Side-chain replacements in a minibinder for a streptococcal SH3b domain

The target was an SH3b domain-containing protein from Streptococcus.

Target sequence: MENHEAPFFPEDATFTVGDSPINVRRAPSLDSEIVAVYQPGEKVHYDSKGSNDGYRWISYVGDSGNRNYLAIGQTDEAGNRIDLWGQLS

Starting binder sequence: MSEAEERRSLEERMLALARKLARKYPGLRKSVEEVFRELREQMRRDPEFFRELREAMEGMAKRAKKGLSFHELKAALFAYRLWLKAYRARKRAQ

Predicted structure:
């Protein structure tokens, strides 16, 4: 497996953006294209989560049929999330 | 270009990048300035660090051009601090 294809696991939940905007990306990487931006207070319904490159990522399939990714917090080296840039519900 | 010229060029680019990031996110100005300064100081003390630093800064510049959010930048700065700490520990163990 390539290093940038970290496993993602099912999780059906909602993330609400906190006080700062969150970028929506095509892949779970800060090197990936930004395709949209969620503003504070906006809700993102997602169906999977993973960790990659020091971030916790959530993902969902957008209206175009492409999978979108958002970083929602930092992780430690073991992949545990150590902060959260909004709220989970 | 000589090694000395290459290091000066990287330092100039790092200063320019730090100013751009600090202007975009004033709440992170001190952290940006401190982290970038420590990285430059490590390069001056350890020429082997230059290649790693150049690659990291080239990557950050590309990310900044594409767009970094406040949170993404803050997390990246934290990661650079950890990277520098780990690098120093490895050099001591040699």
């Amino acid at each position: 497996m390539e290093n940038h294809e970290a496993p993602f696991f099912p999780e059906d939940a909602t993330f609400t953006v906190g006080d700062s905007p969150i970028n929506v990306r095509r892949a779970p990487s800060l090197d990936s294209e930004i395709v949209a931006v969620y503003q504070p207070g906006e809700k993102v319904h997602y169906d999977s989560k993973g960790s990659n490159d020091g971030y916790r990522w959530i993902s969902y399939v957008g209206d175009s049929g492409n999978r979108n990714y958002l970083a929602i917090g930092q992780t430690d080296e073991a992949g545990n999330r150590i902060d959260l840039w909004g709220q989970l519900s | 270009m000589s090694e000395a010229e290459e290091r000066r060029s990287l330092e100039e680019r790092m200063l320019a990048l730090a100013r751009k990031l600090a202007r975009k996110y004033p709440g992170l100005r001190k952290s940006v300035e401190e982290v970038f300064r420590e990285l430059r100081e490590q390069m001056r003390r350890d020429p082997e660090f230059f290649r790693e630093l150049r690659e990291a800064m080239e990557g950050m510049a590309k990310r900044a051009k594409k767009g970094l959010s406040f949170h993404e930048l803050k997390a990246a700065l934290f990661a650079y601090r950890l990277w520098l700490k780990a690098y120093r520990a490895r050099k001591r163990a040699q």

All structures and binding effects described here were computed, and experiments would be needed to confirm them.

The first variant made the replacement Arg63Ala in helix 3 of the starting binder, the initial parent. Arg63 had rested against the target's Leu30 and formed a salt bridge with its Asp31. With this replacement, binding was likely to be far poorer. No reliable bound arrangement emerged. Alanine offers neither charge nor much surface, so it probably left this target loop with too little to lean on.

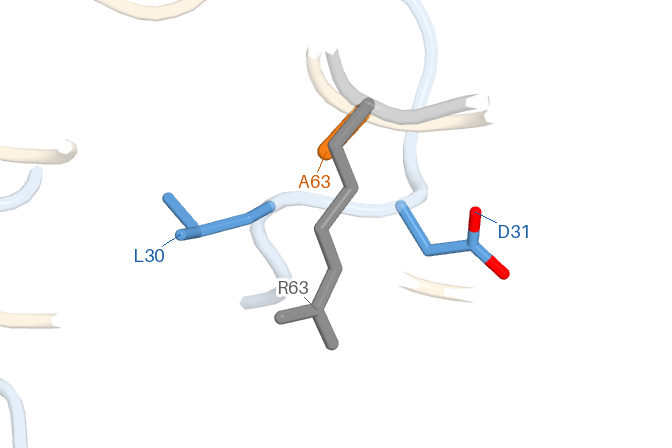
Arg63Ala beside the target's Leu30 and Asp31, with the old side chain in gray, the new one in orange and target residues in blue. Each close-up shows one of several predicted models, with close polar atoms joined by dashes; the discussion ignores those that don't recur across predictions.

Gly59Lys/Ser69Gln/His71Asn came next. Gly59, in helix 3, had no lasting target contact; Ser69, in the following loop, grazed the target's Pro21 and Asn23; and His71, in helix 4, lay against its Ser20 and Trp85. This variant was predicted to hold the target more tightly, and it became the parent. Gln69 settled against Pro21 and hydrogen-bonded to Asn23, Asn71 kept the Trp85 contact, and Lys59 brushed Asp31. The binder's Gly67 also moved its backbone hydrogen bond from the target's Arg25 to Asn23. Glutamine's longer reach may have helped, but the credit could not be divided among the replacements.

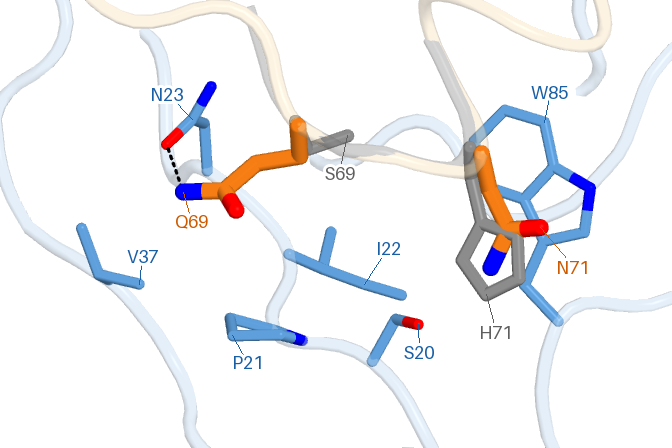
His71Asn and Ser69Gln near the target's Ser20, Pro21, Asn23 and Trp85.

In Lys65Arg/Lys66Arg/Asn71Lys, the binder's Lys65 had made no regular contact, Lys66 had hydrogen-bonded to the backbone of the target's Asp31, and Asn71 had touched its Trp85. Once these were replaced, the modelled binder bound much more loosely. It could not be placed with any certainty. A long, charged lysine may have fitted badly beside Trp85, though either arginine could also have been responsible.

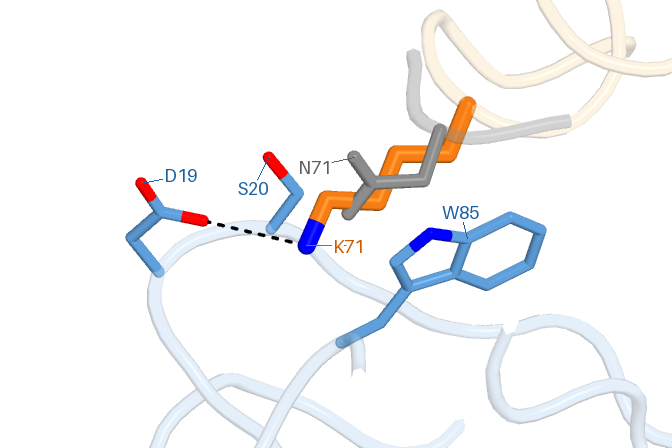
Asn71Lys near the target's Asp19, Ser20 and Trp85.

Asn71Asp/Glu72Ala/Ala76Gln altered helix 4, where Asn71 met the target's Trp85 and Ala76 skimmed its Tyr55. Glu72 had hydrogen-bonded to the target's Asn23, formed a salt bridge with Arg25 and lain against Leu30 and Trp85. Swapping in this set gave a far weaker predicted binder, with no dependable docking. Losing Glu72 was the natural suspect, since alanine can make neither of its polar bonds, but that replacement was not tested alone.

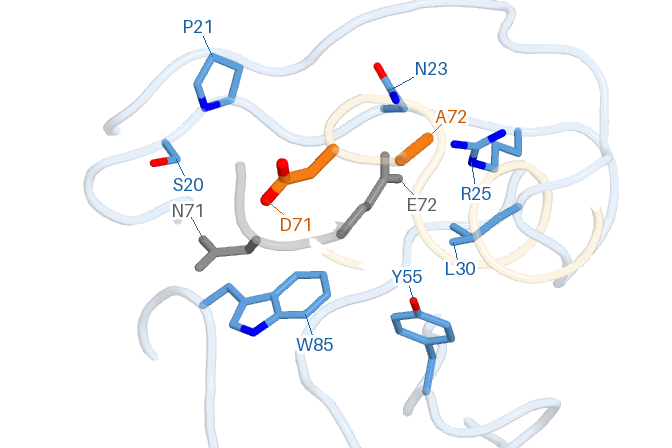
Glu72Ala and Asn71Asp, laid onto the parent's pose, near the target's Asn23, Arg25, Leu30 and Trp85.

Phe78Arg replaced a ring farther along helix 4 that had leaned on the target's Gln74. It was computed to enhance affinity and was carried into the new parent. Arg78 hydrogen-bonded to Gln74, lay along the target's Ile82 and formed a salt bridge with its Asp83. The backbone of the binder's Ala75 gained a hydrogen bond to Gln74, while Lys66 lost its bond to Asp31. A polar side chain probably suited this rather polar patch better than an aromatic ring.

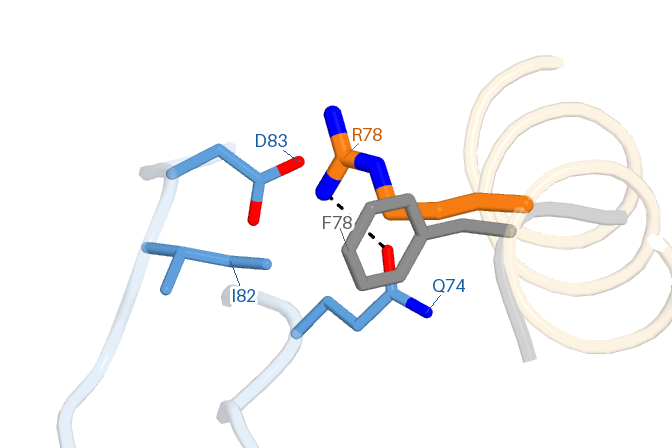
Phe78Arg beside the target's Gln74, Ile82 and Asp83.

Lys59Tyr changed a helix 3 residue that only just reached the target's Asp31. If tyrosine stood here, binding was expected to be much poorer, and the parent was kept. The model found no convincing complex. So faint an original contact did not explain this, especially as the starting binder had docked with glycine here; the stiff ring may have been hard to accommodate.

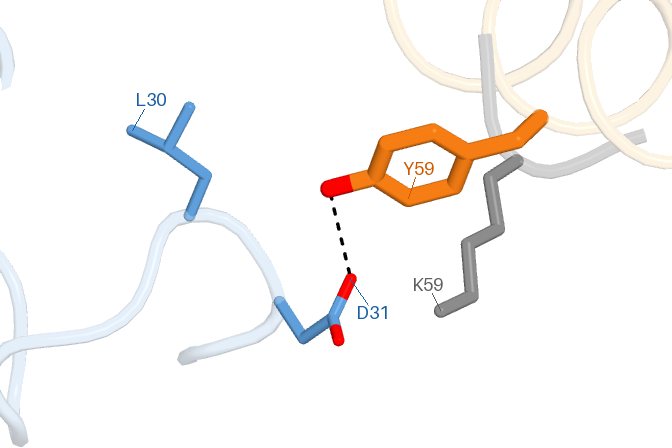
Lys59Tyr near the target's Leu30 and Asp31.

Ala76Glu lengthened a helix 4 side chain that had scarcely met the target's Tyr55. With it, the target was predicted to be held more tightly, and this variant became the parent. Glu76 lay against the target's Leu30 and hydrogen-bonded to Tyr55, and the binder's Lys66 regained its bond to the Asp31 backbone. Glutamate seemed to fill unused space, its methylene groups suiting the leucine and its carboxylate suiting the tyrosine hydroxyl.

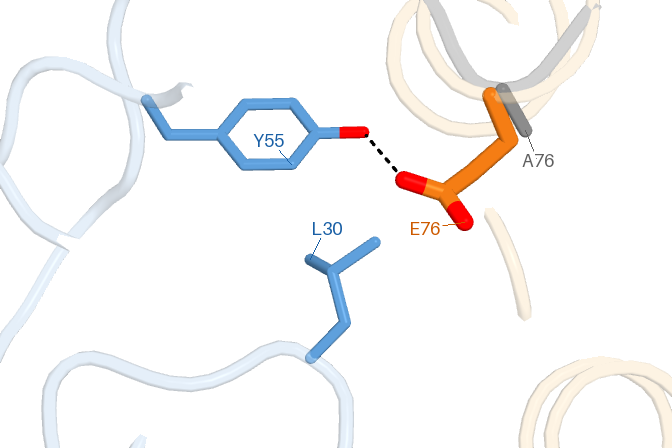
Ala76Glu beside the target's Leu30 and Tyr55.

Leu68Gln/Glu72Asp/Leu82Glu followed. The binder's loop residue Leu68 had lightly touched the target's Leu30, Glu72 had engaged Asn23, Arg25, Leu30 and Trp85, and the binder's Leu82, in helix 4, had no persistent contact. After these replacements, the binder was modelled as binding far more loosely, without a trustworthy position on the target. Aspartate keeps the charge but is a carbon shorter and may have fallen short of its partners. Making both leucines polar could also have unsettled the binder's fold.

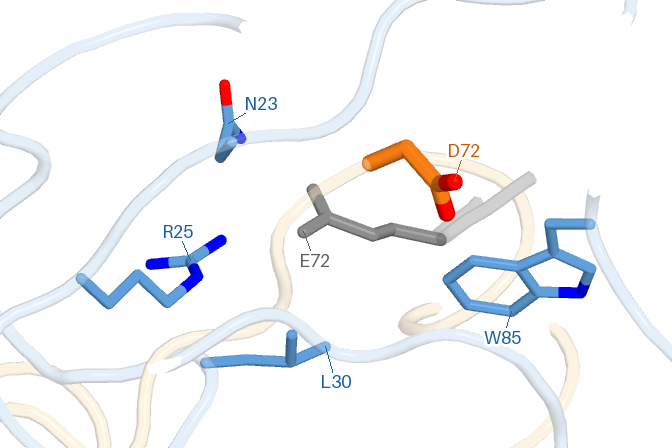
Glu72Asp, laid onto the parent's pose, among the target's Asn23, Arg25, Leu30 and Trp85.

Glu76Asp shortened the side chain that had touched the target's Leu30 and hydrogen-bonded to its Tyr55. The swap left a weaker predicted binder, so glutamate stayed. Asp76 still bonded to Tyr55 but no longer reached Leu30, and the bond from the binder's Lys66 to Asp31 disappeared. Because the charge was unchanged, the comparison suggested that glutamate's length, and the nonpolar contact it allowed, mattered.

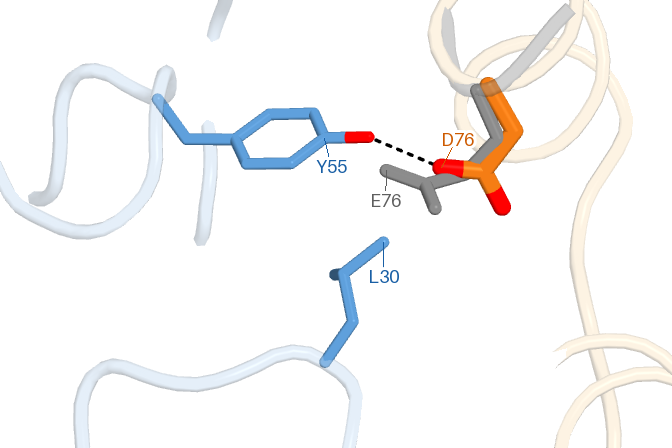
Glu76Asp beside the target's Leu30 and Tyr55.

Glu55Pro/Glu72Asp/Ala79Gly touched both helices. The binder's Glu55, in helix 3, had no stable contact, Glu72 sat among the target's Asn23, Arg25, Leu30 and Trp85, and Ala79 grazed its Gln74. The set was computed to reduce affinity sharply, and no credible complex formed. Shortening Glu72 was again a possible cause, but proline and glycine both tend to destabilize helices, so the blame could not be assigned.

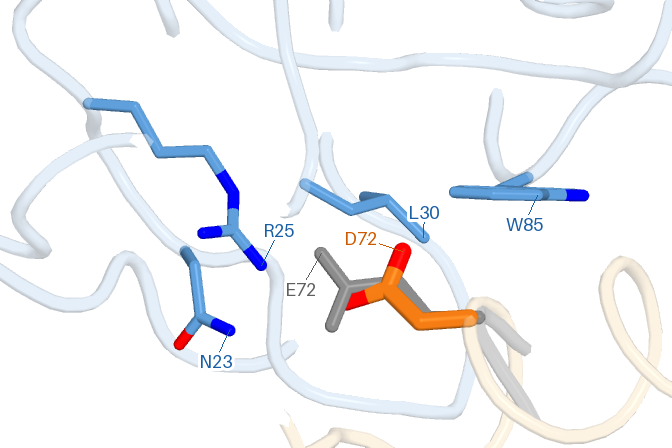
Glu72Asp from this variant, overlaid on the parent's pose, with the target's Asn23, Arg25, Leu30 and Trp85.

Ala75Ser added a hydroxyl to a helix 4 residue that nestled against the target's Tyr55 and Gln74 and bonded to Gln74 through its backbone. If serine stood here, binding was likely to be comparable, and the parent remained. Ser75 kept those contacts and added a side-chain hydrogen bond to Gln74, while the binder's Lys66 lost its bond to Asp31. Serine was apparently small enough to fit, but a new hydrogen bond need not pay when it displaces one to water.

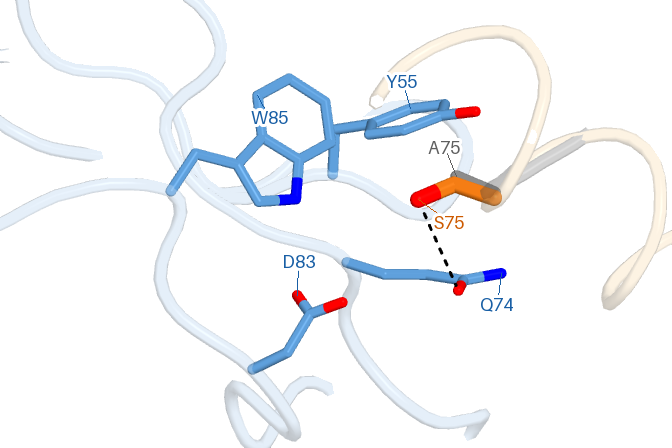
Ala75Ser near the target's Tyr55, Gln74, Asp83 and Trp85.

In Arg63Leu/Gln69Leu/Ala75Glu, every replaced residue had been at the interface: Arg63 with the target's Leu30 and Asp31, Gln69 with Pro21 and Asn23, and Ala75 with Tyr55 and Gln74. With this set adopted, the target was expected to be held far more weakly. The binding mode became uncertain. The leucines gave up polar bonds, and glutamate brought bulk and charge to a seemingly snug site, so several causes were plausible.

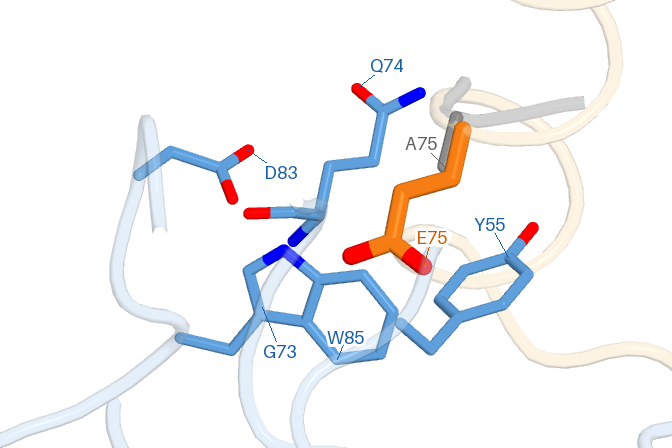
Ala75Glu, laid onto the parent's pose, near the target's Tyr55, Gln74, Asp83 and Trp85.

Ala75Phe changed only the alanine tucked against the target's Tyr55 and Gln74. Once it was made, the binder bound much more loosely in the prediction. Phe75 still touched both residues and also reached the target's Gly54, but its backbone bond to Gln74 was gone. The ring probably kept helix 4 from seating closely, which agreed with the tolerance for little serine.

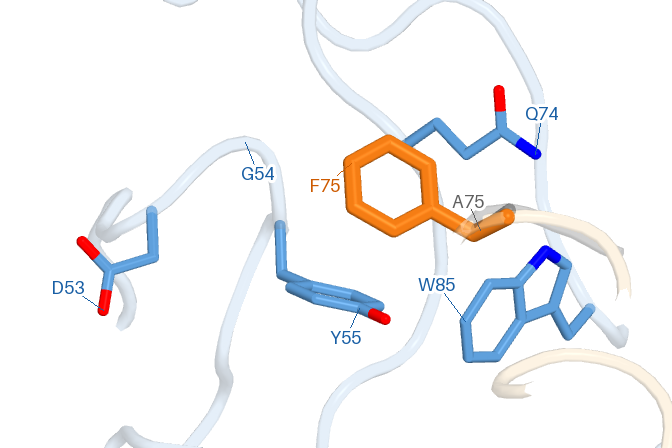
Ala75Phe near the target's Gly54, Tyr55 and Gln74.

Arg78Ser trimmed a residue that, in the current parent, simply rested on the target's Gln74, its earlier hydrogen bond and salt bridge no longer evident. With serine swapped in, predicted binding ended up much like the parent's, and arginine was retained. Ser78 made only glancing contact with Gln74. The earlier gain at this position may therefore have owed more to exchanging phenylalanine for something polar than to arginine's particular bonds.

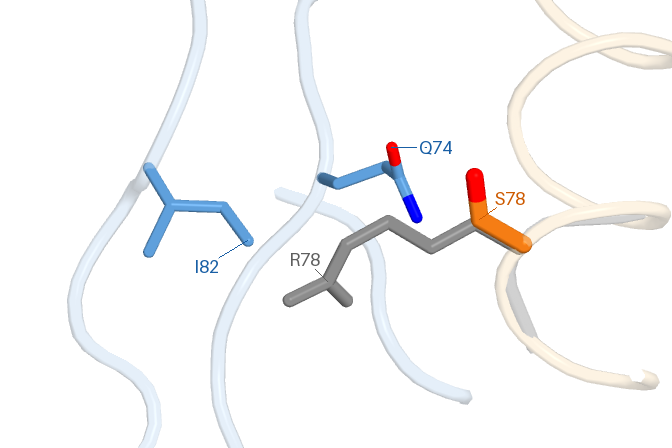
Arg78Ser beside the target's Gln74 and Ile82.

Gln69Tyr replaced the loop residue that lay against the target's Pro21 and hydrogen-bonded to its Asn23. It was computed to be strongly affinity-reducing. Tyr69 touched Pro21, Asn23 and now the target's Val37, but made no hydrogen bond to Asn23. Wider contact was no benefit, perhaps because the rigid ring disturbed the way the binder's loop sat.

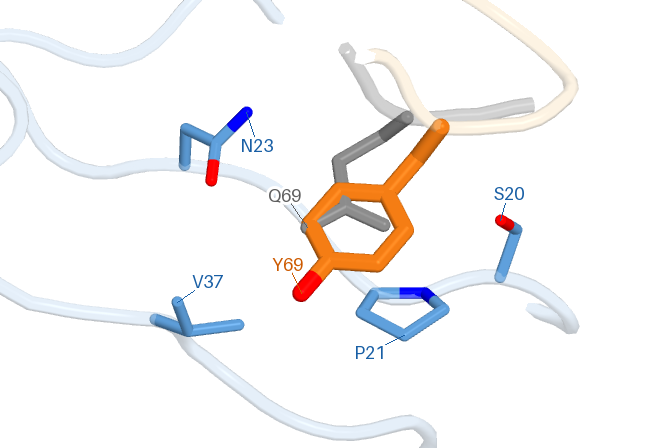
Gln69Tyr near the target's Pro21, Asn23 and Val37.

Arg63Val/Gln69Ala/Ala79Thr altered the residues that respectively met the target's Leu30 and Asp31, engaged its Pro21 and Asn23, and skimmed its Gln74. If all were made, binding was likely to be comparable, so the parent stood. Val63 lay against Leu30 and Asp31 without a salt bridge, Ala69 kept only faint contact, and Thr79 hydrogen-bonded to Gln74. The binder's Gly67 bonded to Arg25 in place of Asn23, and Lys66 touched Asp31 without a hydrogen bond. Gains may have offset losses, but neither the Arg63 salt bridge nor the Gln69 hydrogen bond was indispensable here. Valine perhaps supplied bulk that alanine had lacked at position 63.

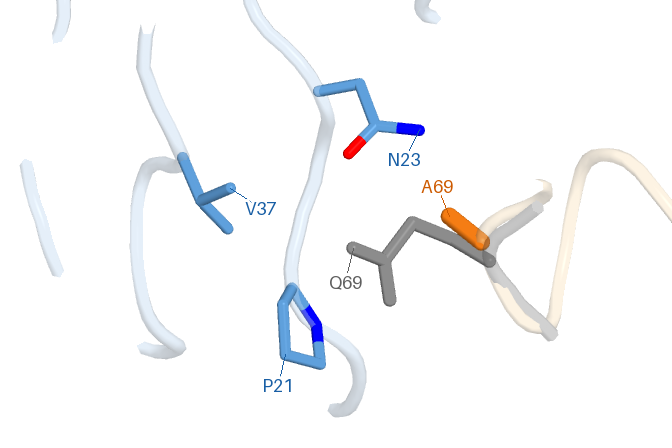
Gln69Ala near the target's Pro21, Asn23 and Val37.

Lys59Arg exchanged the lysine that brushed the target's Asp31 for another basic residue. With arginine, the target was predicted to be held about equally tightly, and lysine stayed. Arg59 likewise only grazed Asp31, suggesting that either flexible, positive side chain suited this edge.

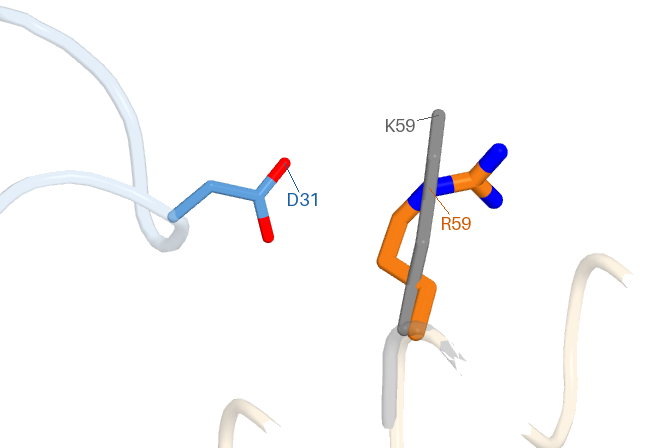
Lys59Arg beside the target's Asp31.

The best design overall carried Gly59Lys/Ser69Gln/His71Asn/Ala76Glu/Phe78Arg. It was predicted to bind far better than the starting binder, and its interface was modelled with confidence.

Final binder sequence: MSEAEERRSLEERMLALARKLARKYPGLRKSVEEVFRELREQMRRDPEFFRELREAMEKMAKRAKKGLQFNELKAELRAYRLWLKAYRARKRAQ

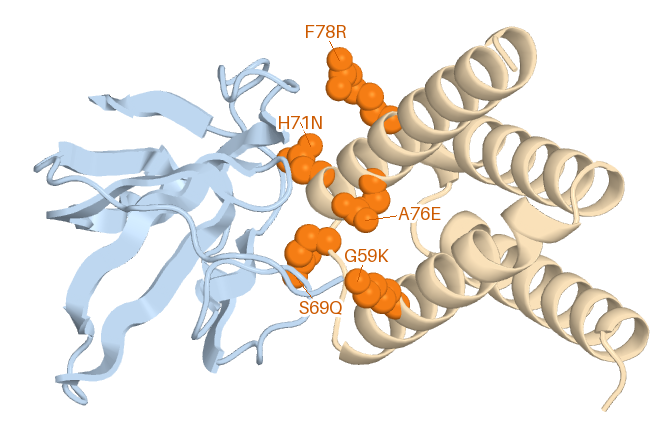
The final complex, with the target in pale blue, the binder in pale orange and side chains that differ from the start as orange spheres.

For this target, the predictions favored an interface carried by the end of the binder's helix 3, the following loop and the start of helix 4. At its center, Glu72 paired with the target's Arg25 and Asn23 while touching Leu30 and Trp85. Every variant that replaced it fared far worse, although each had other replacements too. Position 76 favored glutamate, long enough to reach both Leu30 and Tyr55, and position 75 a small residue, alanine or serine, against Tyr55 and Gln74. Position 63 appeared to need enough side chain to cover Leu30, with arginine also pairing with Asp31 and valine tolerated in one combination.

Around these, the favored design had Lys66 at the Asp31 backbone, Gly67 and Gln69 at Asn23, and Asn71 against Trp85. The edges were more permissive, accepting lysine or arginine at binder position 59 and arginine or serine at 78. The predictions argued against shortening the glutamates, against alanine at 63, and against the aromatic rings tried at 59, 69, 75 and 78, even where a ring touched more of the target.